# Shaping a minibinder for a MORN repeat surface

How do you cover a sheet of aromatic rings without stranding the polar groups between them? That is the problem posed by this MORN repeat variant from Bacteroidota. Its strands mix tyrosines with charged side chains, while its loops offer tryptophan, glycines and backbone hydrogen-bonding partners.

The target sequence: MLRVEYNDPDMKLRNRPTNWGGGVYLYKGQPFTGVETYHDPNTNILVAEYEYMDGIFDGRQATYWPNGKLKEEYFQKYDYHIGSFKRWDEKGNLISHQENDEFGNWIKTIL

The starting minibinder, 73 residues with two helices at the interface: SLEEIKKEFKKAIDRLIEEREEALKKAGESNKFYVHLEYRERLRELENYYYKKFKEEEKKELKSGGGKNGKFR

Predicted structure:
């Protein structure tokens, strides 16, 4: 999957509504399909990665603690939140967990 | 209404973008990464907040129009 750093000059947000009001991301003038990455410029540590399909949030969205452990992870399908939404502390303990159905409706809070 | 929530979200995004651009003008080069990272986190928070409002309103409209009369989808 194509990976593009957040500050790539070819990466642009078009202010156009999506399913519930977001924008569309373009890469080289085309709707972006791939992963937007955030690396700390001093340490080169991956801090965040966000997946897109046709310029819209789609797939896995994740952020990381400075120690490299997963901080937050959630999933989207065409902007809708689906499946799990999880958060961890710096030690790797799960501190928040919610589940959504395939239609983006909240099902339950586990933690 | 659903359309009002979409409009509010768009206005919040526009304001966030303006705030990011102003912060970038003030930031030294070594701090621009953290401005972008903060913006992305705030965007996620806005998405989560308005997504919840949207889904709650969607349920209300579905219940109001969609009872057992069968024509709501």
């Amino acid at each position: 999957m194509l990976r593009v750093e957040y500050n790539d000059p070819d990466m642009k947000l078009r202010n156009r509504p999506t399913n519930w009001g977001g924008g569309v991301y373009l890469y080289k003038g085309q709707p972006f399909t791939g992963v937007e990455t955030y690396h700390d410029p001093n340490t080169n540590i991956l801090v965040a990665e966000y997946e897109y399909m046709d310029g819209i949030f789609d797939g896995r969205q994740a952020t990381y603690w400075p120690n490299g452990k997963l901080k937050e992870e959630y999933f989207q399908k065409y902007d809708y939140h689906i499946g799990s939404f999880k958060r961890w502390d710096e030690k790797g303990n799960l501190i928040s967990h919610q589940e959504n159905d395939e239609f983006g409706n909240w099902i339950k809070t586990i933690l | 209404s659903l359309e009002e929530i979409k409009k509010e979200f768009k206005k919040a995004i526009d304001r966030l973008i303006e705030e990011r651009e102003e912060a970038l003008k003030k930031a030294g080069e070594s701090n621009k990464f953290y401005v972008h990272l903060e913006y992305r986190e705030r965007l996620r928070e806005l998405e989560n907040y308005y997504y919840k409002k949207f889904k709650e309103e969607e349920k209300k409209e579905l219940k109001s129009g969609g009872g057992k009369n069968g024509k709501f989808r």

All structures and effects described here are computed predictions, plausible but unverified by measurement. Each mutant is built on and compared with the template, the best design so far. Mutations are always in the binder.

## Arginine 40 to histidine, phenylalanine 54 to tyrosine

In the His40/Tyr54 mutant, the predicted interaction with the target is preserved. His40 trades arginine's salt bridge with target Glu36 for hydrogen bonds to target Glu36 and Tyr38. Tyr54 rests on target Trp20, as phenylalanine does. Neither mutation is carried forward.

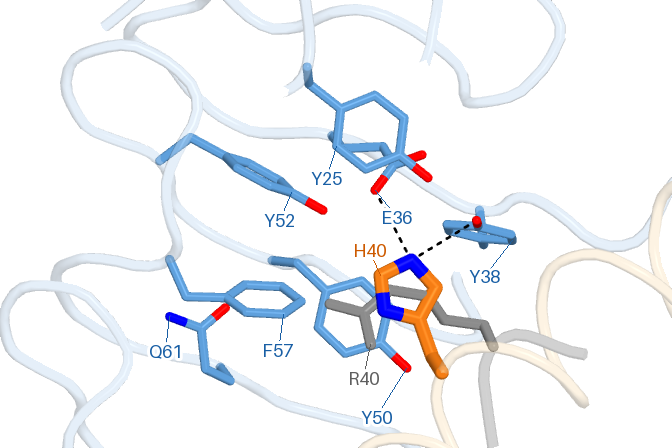
Arginine 40 to histidine, with the old side chain gray, the new one orange, and target residues including Glu36 and Tyr38 blue. Only one of the repeated predictions is pictured each time, with dashes for its possible hydrogen bonds; the text goes by what most predictions agree on, which may be fewer bonds.

## Tyrosine 34 to isoleucine, glutamate 47 to lysine

Our model estimates that Ile34 and Lys47 leave binding about the same. Lys47 turns a like-charge pairing with target Asp79 into a salt bridge, Ile34 gives up only glancing contacts, and the binder shifts. The better charge match brings no evident net gain, so the template stays.

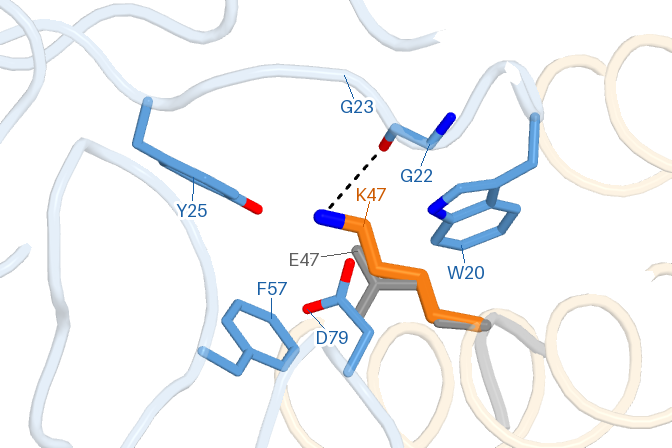
Glutamate 47 to lysine near target Phe57 and Asp79, with the old binder laid onto the new pose.

## Lysine 6 to valine, leucine 43 to tyrosine

Our calculations indicate that Val6 with Tyr43 is neutral toward complex formation. Val6 loses a hydrogen bond to the target's Asn19 backbone and only grazes its Trp20, while Tyr43 sits more firmly against target Phe57. Loss and gain may cancel, and neither mutation is kept.

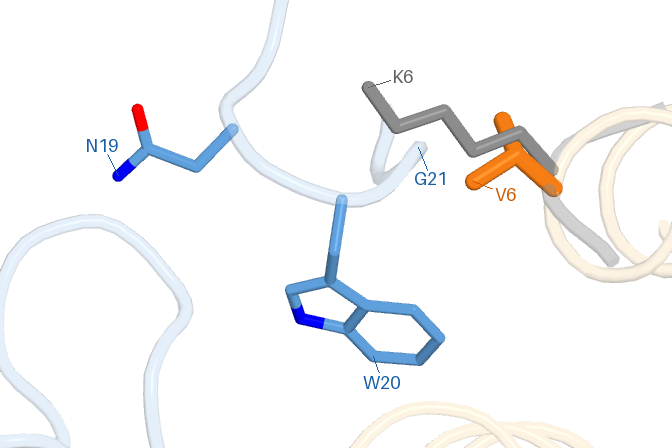
Lysine 6 to valine beside target Asn19, Trp20 and Gly21.

## Tyrosine 51 to histidine, lysine 52 to glutamine

In the His51/Gln52 mutant, the modelled interaction is strengthened. His51 still touches target Tyr80 and Gly104 but loses tyrosine's hydrogen bonds to the target backbone. Position 52 has no lasting contact either way. The benefit may be indirect, since binder Arg44 now lies against target His81 and Phe85. This becomes the template.

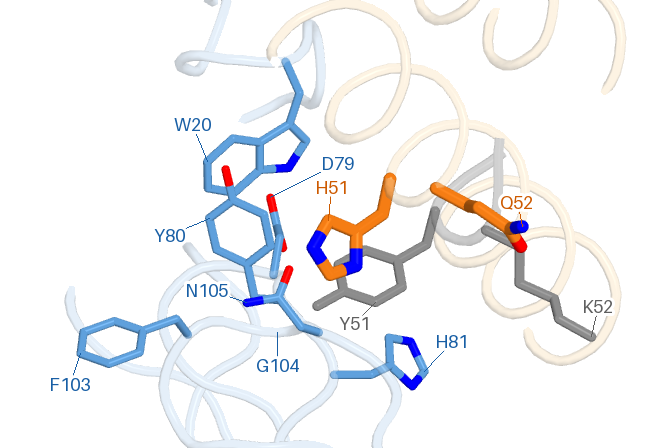
Tyrosine 51 to histidine and lysine 52 to glutamine, with target Trp20, Tyr80, His81 and Gly104.

## Phenylalanine 9 to isoleucine, isoleucine 17 to leucine, arginine 40 to tryptophan

Our model estimates that this trio diminishes binding. Ile9 keeps phenylalanine's partners, and Leu17 settles onto target Leu13. Trp40 reaches more target tyrosines but forfeits the salt bridge to target Glu36, suggesting that extra aromatic contact cannot replace a polar partner here. The template stands.

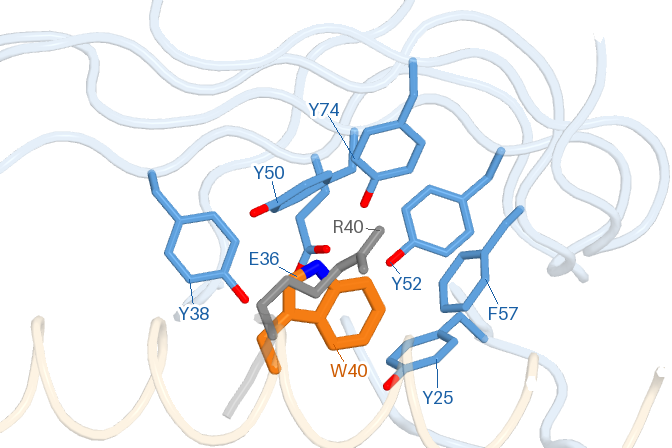
Arginine 40 to tryptophan among target Tyr25, Glu36, Tyr38, Tyr50 and Tyr52.

## Phenylalanine 33 to tyrosine, asparagine 48 to serine

Our calculations indicate that Tyr33 and Ser48 disfavor complex formation. Tyr33 occupies the same patch as phenylalanine but loses touch with target Tyr38, and the shorter Ser48 drops a hydrogen bond to target His81. Either loss could matter, and both mutations are discarded.

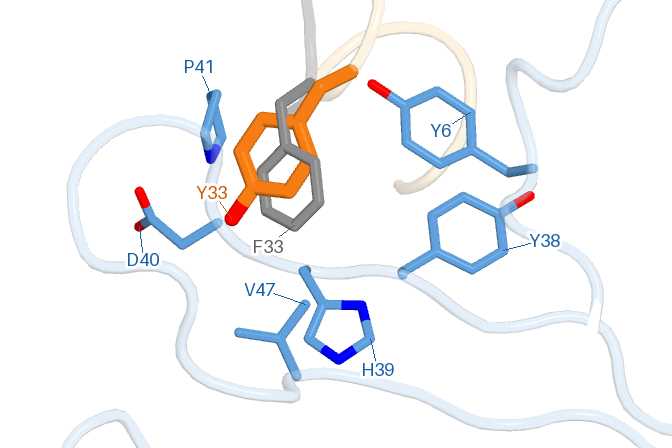
Phenylalanine 33 to tyrosine near target Tyr6, Tyr38, Pro41 and Val47.

## Phenylalanine 33 to glutamate, tyrosine 39 to leucine, lysine 55 to threonine

In this triple mutant, the predicted interaction is greatly weakened, and the binder cannot be placed reliably. Glu33 would put a charge against target Tyr6, Pro41 and Val47, a plausible penalty. Removing Tyr39, or the Lys55 hydrogen bond to the target's Phe103 backbone, could also contribute. The template is unchanged.

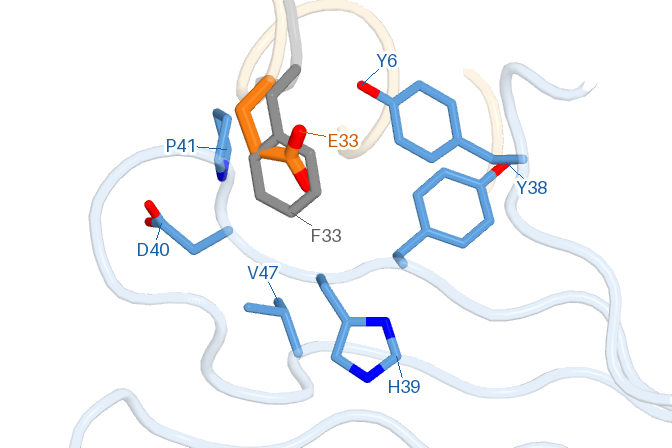
Phenylalanine 33 to glutamate near target Tyr6, Asp40 and Val47, with the mutant laid onto the template's pose.

## Isoleucine 17 to asparagine, leucine 43 to valine

Our model estimates that Asn17 and Val43 reduce binding. Asn17 gives up a light touch on target Leu13, and Val43 no longer reaches target Phe57. Lost hydrophobic contact is a likely cause, though binder Glu47 also loses its hydrogen bond to target Gln76. Neither is kept.

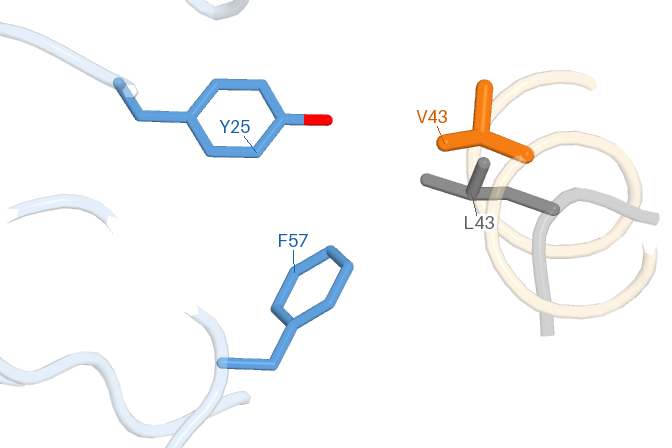
Leucine 43 to valine beside target Tyr25 and Phe57.

## Lysine 10 to arginine, phenylalanine 33 to methionine, arginine 40 to histidine

Our calculations indicate that Arg10, Met33 and His40 together strongly favor complex formation. Arg10 brushes the target loop around Arg16, flexible Met33 covers much of phenylalanine's patch, and His40 hydrogen-bonds to target Glu36 and Tyr38. The first helix also gains contact with target Asn15 and Gly22. His40 already appears in a neutral mutant, so the credit belongs to the combination, which becomes the template.

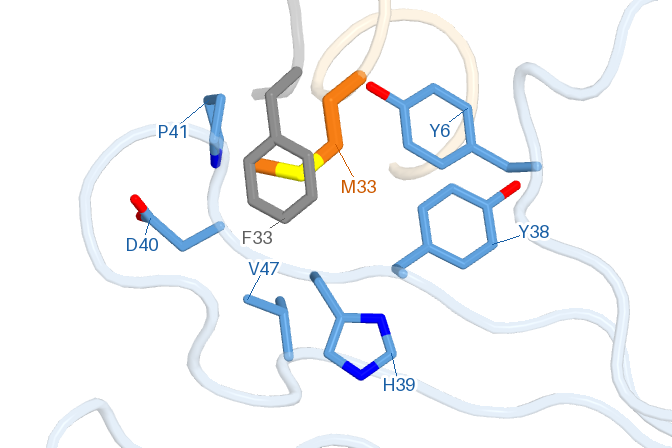
Phenylalanine 33 to methionine among target Tyr6, Tyr38, Asp40 and Pro41.

## Histidine 36 to leucine, leucine 37 to valine, histidine 40 to leucine

In this more hydrophobic mutant, the computed interaction is weakened. All the new side chains touch target Tyr38, but Leu40 cannot hydrogen-bond to it or to target Glu36, and the binder shifts. As with tryptophan, leaving that glutamate without its partner may be costly. The template stays.

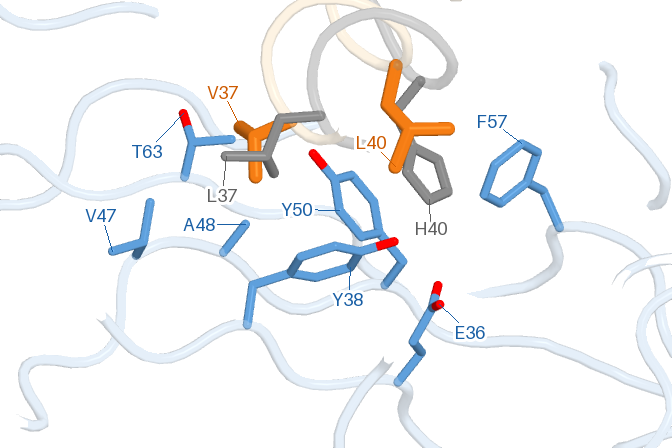
Histidine 40 to leucine and leucine 37 to valine, with target Glu36, Tyr38 and Val47.

## Isoleucine 13 to threonine, lysine 32 to glutamate

Our model estimates that Thr13 and Glu32 boost binding. Thr13 keeps isoleucine's contact with target Gly22 and adds a hydrogen bond to its backbone, which glycine leaves accessible to a small polar group. Glu32 settles against target Tyr6, and binder Arg10 gains contact with target Trp20 and Gly21. Either mutation could be responsible, and both join the template.

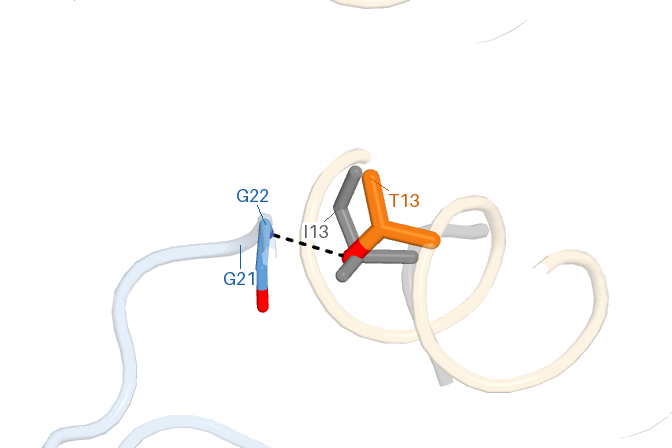
Isoleucine 13 to threonine beside target Gly21 and Gly22.

## Phenylalanine 9 to methionine, arginine 44 to glutamate, arginine 73 to methionine

Our calculations indicate that this set strongly disfavors complex formation. Met9 stays on target Trp20 and Gly21. Glu44 loses the salt bridge to target Glu72, and Met73, at the binder's tail, loses both packing and a hydrogen bond with target Tyr80. Suspicion falls on the missing arginines, and the mutant is dropped.

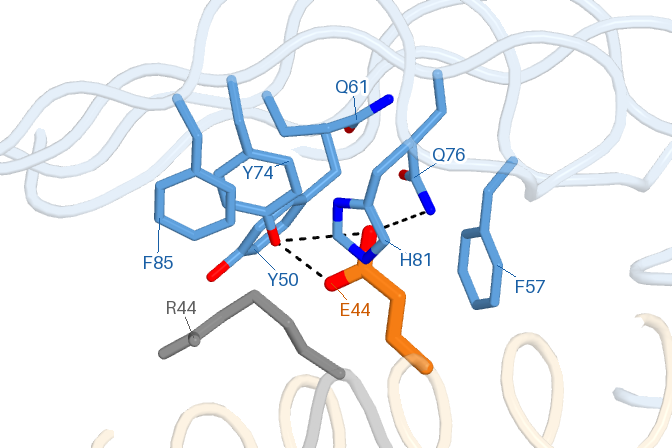
Arginine 44 to glutamate near target Phe57, Tyr74 and Gln76.

## Arginine 44 to tyrosine, glutamate 47 to lysine

In the Tyr44/Lys47 mutant, the predicted interaction is weakened. Tyr44 keeps arginine's aromatic neighbours but not its salt bridge, while Lys47 pairs with target Asp79. Meanwhile, binder Arg10 loses its hydrogen bonds to the target backbone at Arg16 and Thr18, which may help outweigh the new pairing. The template stands.

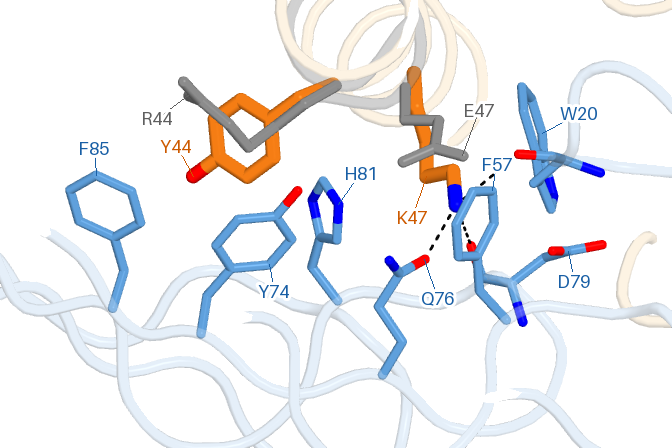
Glutamate 47 to lysine and arginine 44 to tyrosine, with target Tyr74, Asp79 and His81.

## Phenylalanine 9 to glutamine, arginine 44 to glutamate

Our model estimates that Gln9 and Glu44 leave binding essentially unchanged. Gln9 only skims the target's glycines, and Glu44 exchanges the salt bridge for a hydrogen bond to target Tyr74. Tolerance of Glu44 here points to the loss of binder Arg73 as the likelier cause of the earlier large drop. Neither mutation is adopted.

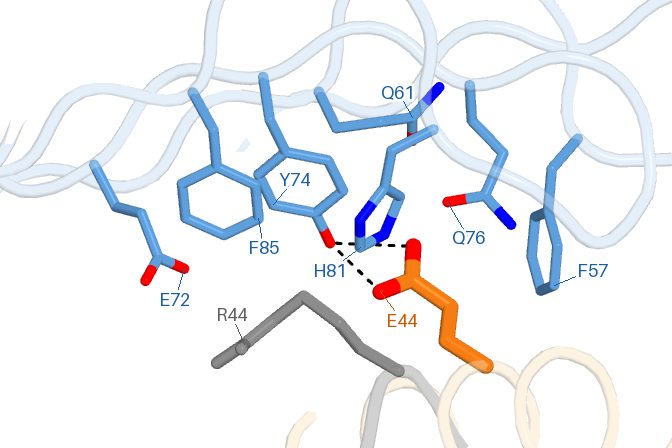
Arginine 44 to glutamate near target Phe57, Glu72 and Tyr74.

## Glutamate 47 to isoleucine, arginine 73 to serine

Our calculations indicate that Ile47 and Ser73 weigh heavily against complex formation. Ile47 loses hydrogen bonds to target Gln76 and His81 and puts hydrocarbon against the target's charged Asp79. Ser73 lets go of target Tyr80. Both changes plausibly hurt, and neither is kept.

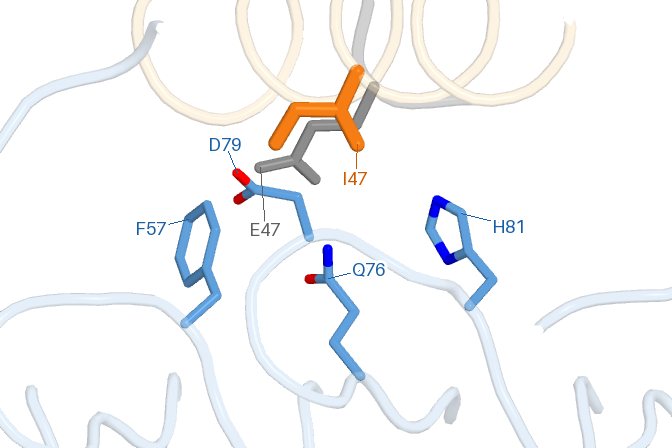
Glutamate 47 to isoleucine among target Phe57, Gln76, Asp79 and His81.

## Leucine 37 to phenylalanine, arginine 73 to histidine

In the Phe37/His73 mutant, the modelled interaction is much weaker. The bulkier Phe37 leaves target Tyr38 for target Val47, Ala48 and Thr63, and His73 fails to hold target Tyr80. Binder Arg73 again looks important, although its effect is not isolated. The template stays.

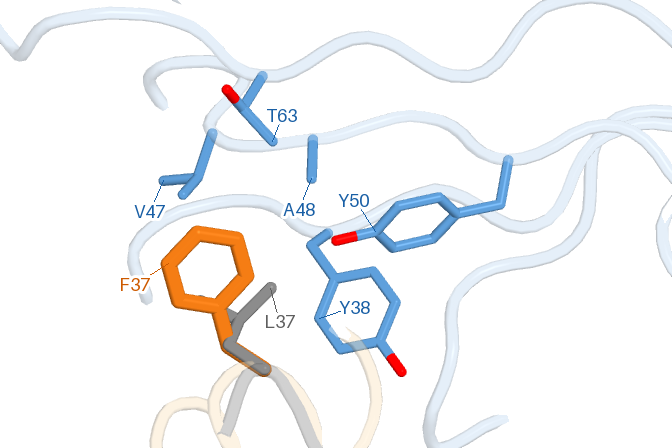
Leucine 37 to phenylalanine near target Tyr38, Val47, Ala48 and Thr63.

## Glutamate 21 to phenylalanine, glutamate 32 to methionine, tyrosine 34 to leucine

Our model estimates that these hydrophobic replacements sharply diminish binding, and it finds no dependable bound arrangement. Of the original residues, only Glu32 has a firm contact, with target Tyr6, so the contacts do not explain a drop this large. The mutant is discarded.

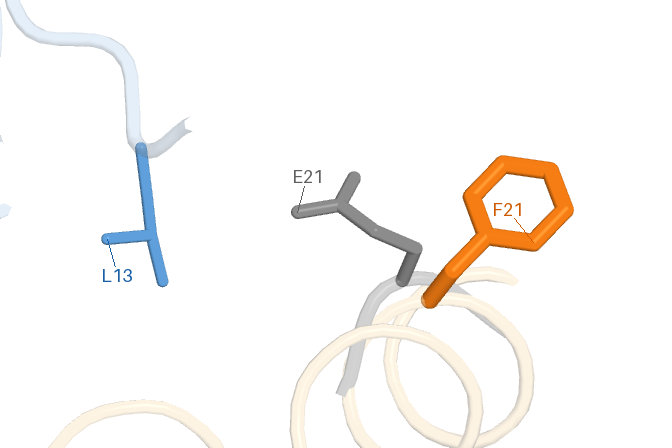
Glutamate 21 to phenylalanine with target Leu13, the mutant laid onto the template's pose.

## Histidine 36 to phenylalanine, phenylalanine 54 to isoleucine

Our calculations indicate that Phe36 and Ile54 disfavor complex formation. Phe36 retains histidine's contacts with target Tyr6 and Tyr38, but Ile54 loses target Trp20. Since tyrosine at 54 keeps that contact in a neutral mutant, a ring may be what matters there. Neither mutation is kept.

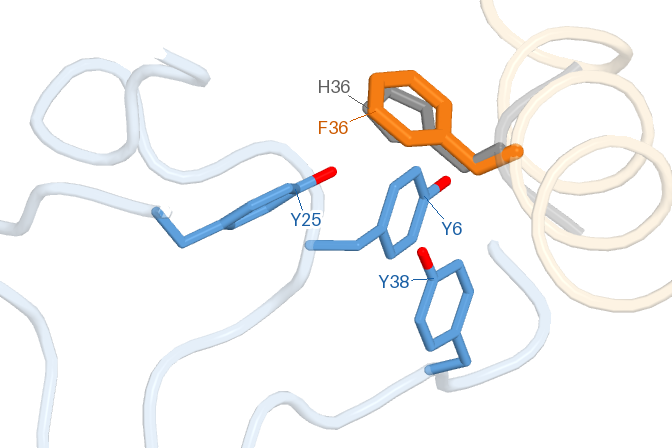
Histidine 36 to phenylalanine beside target Tyr6, Tyr25 and Tyr38.

## Glutamate 3 to glutamine, phenylalanine 9 to leucine, phenylalanine 54 to arginine

In this mutant, the predicted interaction is greatly weakened. Gln3 loses only a faint contact, and Leu9 stays on target Trp20. However, Arg54 turns to target Tyr80, and binder Lys6 and Arg10 also leave the tryptophan. Uncovering that ring probably contributes to the drop, and the template stands.

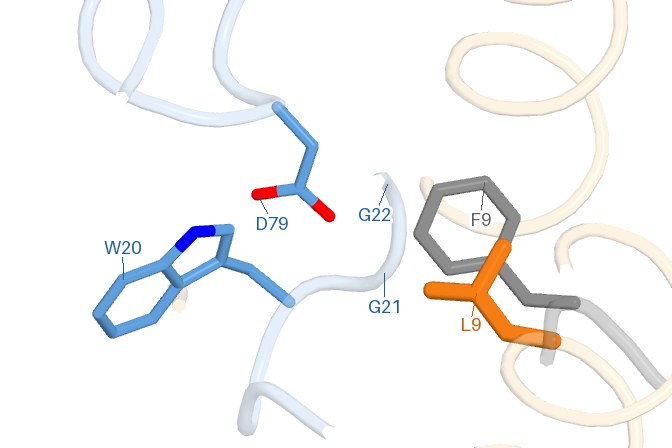
Phenylalanine 9 to leucine near target Trp20, Gly21 and Gly22.

## The resulting design

The best design is the template that emerges with Thr13 and Glu32. It also carries Arg10, Met33, His40, His51 and Gln52. It is predicted to bind far better than the starting minibinder, with a confidently modelled interface.

Its sequence: SLEEIKKEFRKATDRLIEEREEALKKAGESNEMYVHLEYHERLRELENYYHQKFKEEEKKELKSGGGKNGKFR

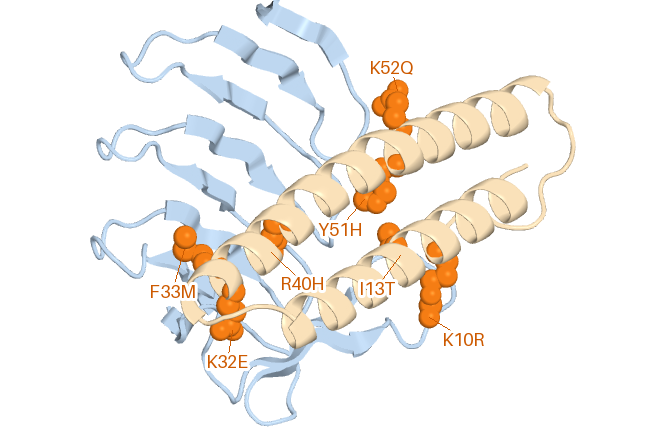
The whole final complex, with the target pale blue, the binder pale orange, and side chains that differ from the start as orange spheres.

## What this target wants from a binder

Because every mutant combines mutations, preferences at single positions are inferences. Around the target's Trp20 loop, the predictions favor an aromatic ring at binder position 54, histidine at 51, and side chains such as Arg10 and Thr13 that hydrogen-bond to the target backbone.

Across the strands, they favor an uncharged, hydrophobic residue such as methionine at binder position 33, enough reach at 43 to meet target Phe57, and a polar partner for target Glu36 at 40, where histidine also bonds to target Tyr38. Binder position 47 appears suited to a hydrogen-bonding side chain, while 9 and 44 can tolerate quite different chemistry.

The predictions argue against a charge at binder position 33, leucine or tryptophan at 40, and losing the ring at 54. They also favor keeping binder Arg73 against target Tyr80, since every mutant that replaces it is expected to bind far more weakly.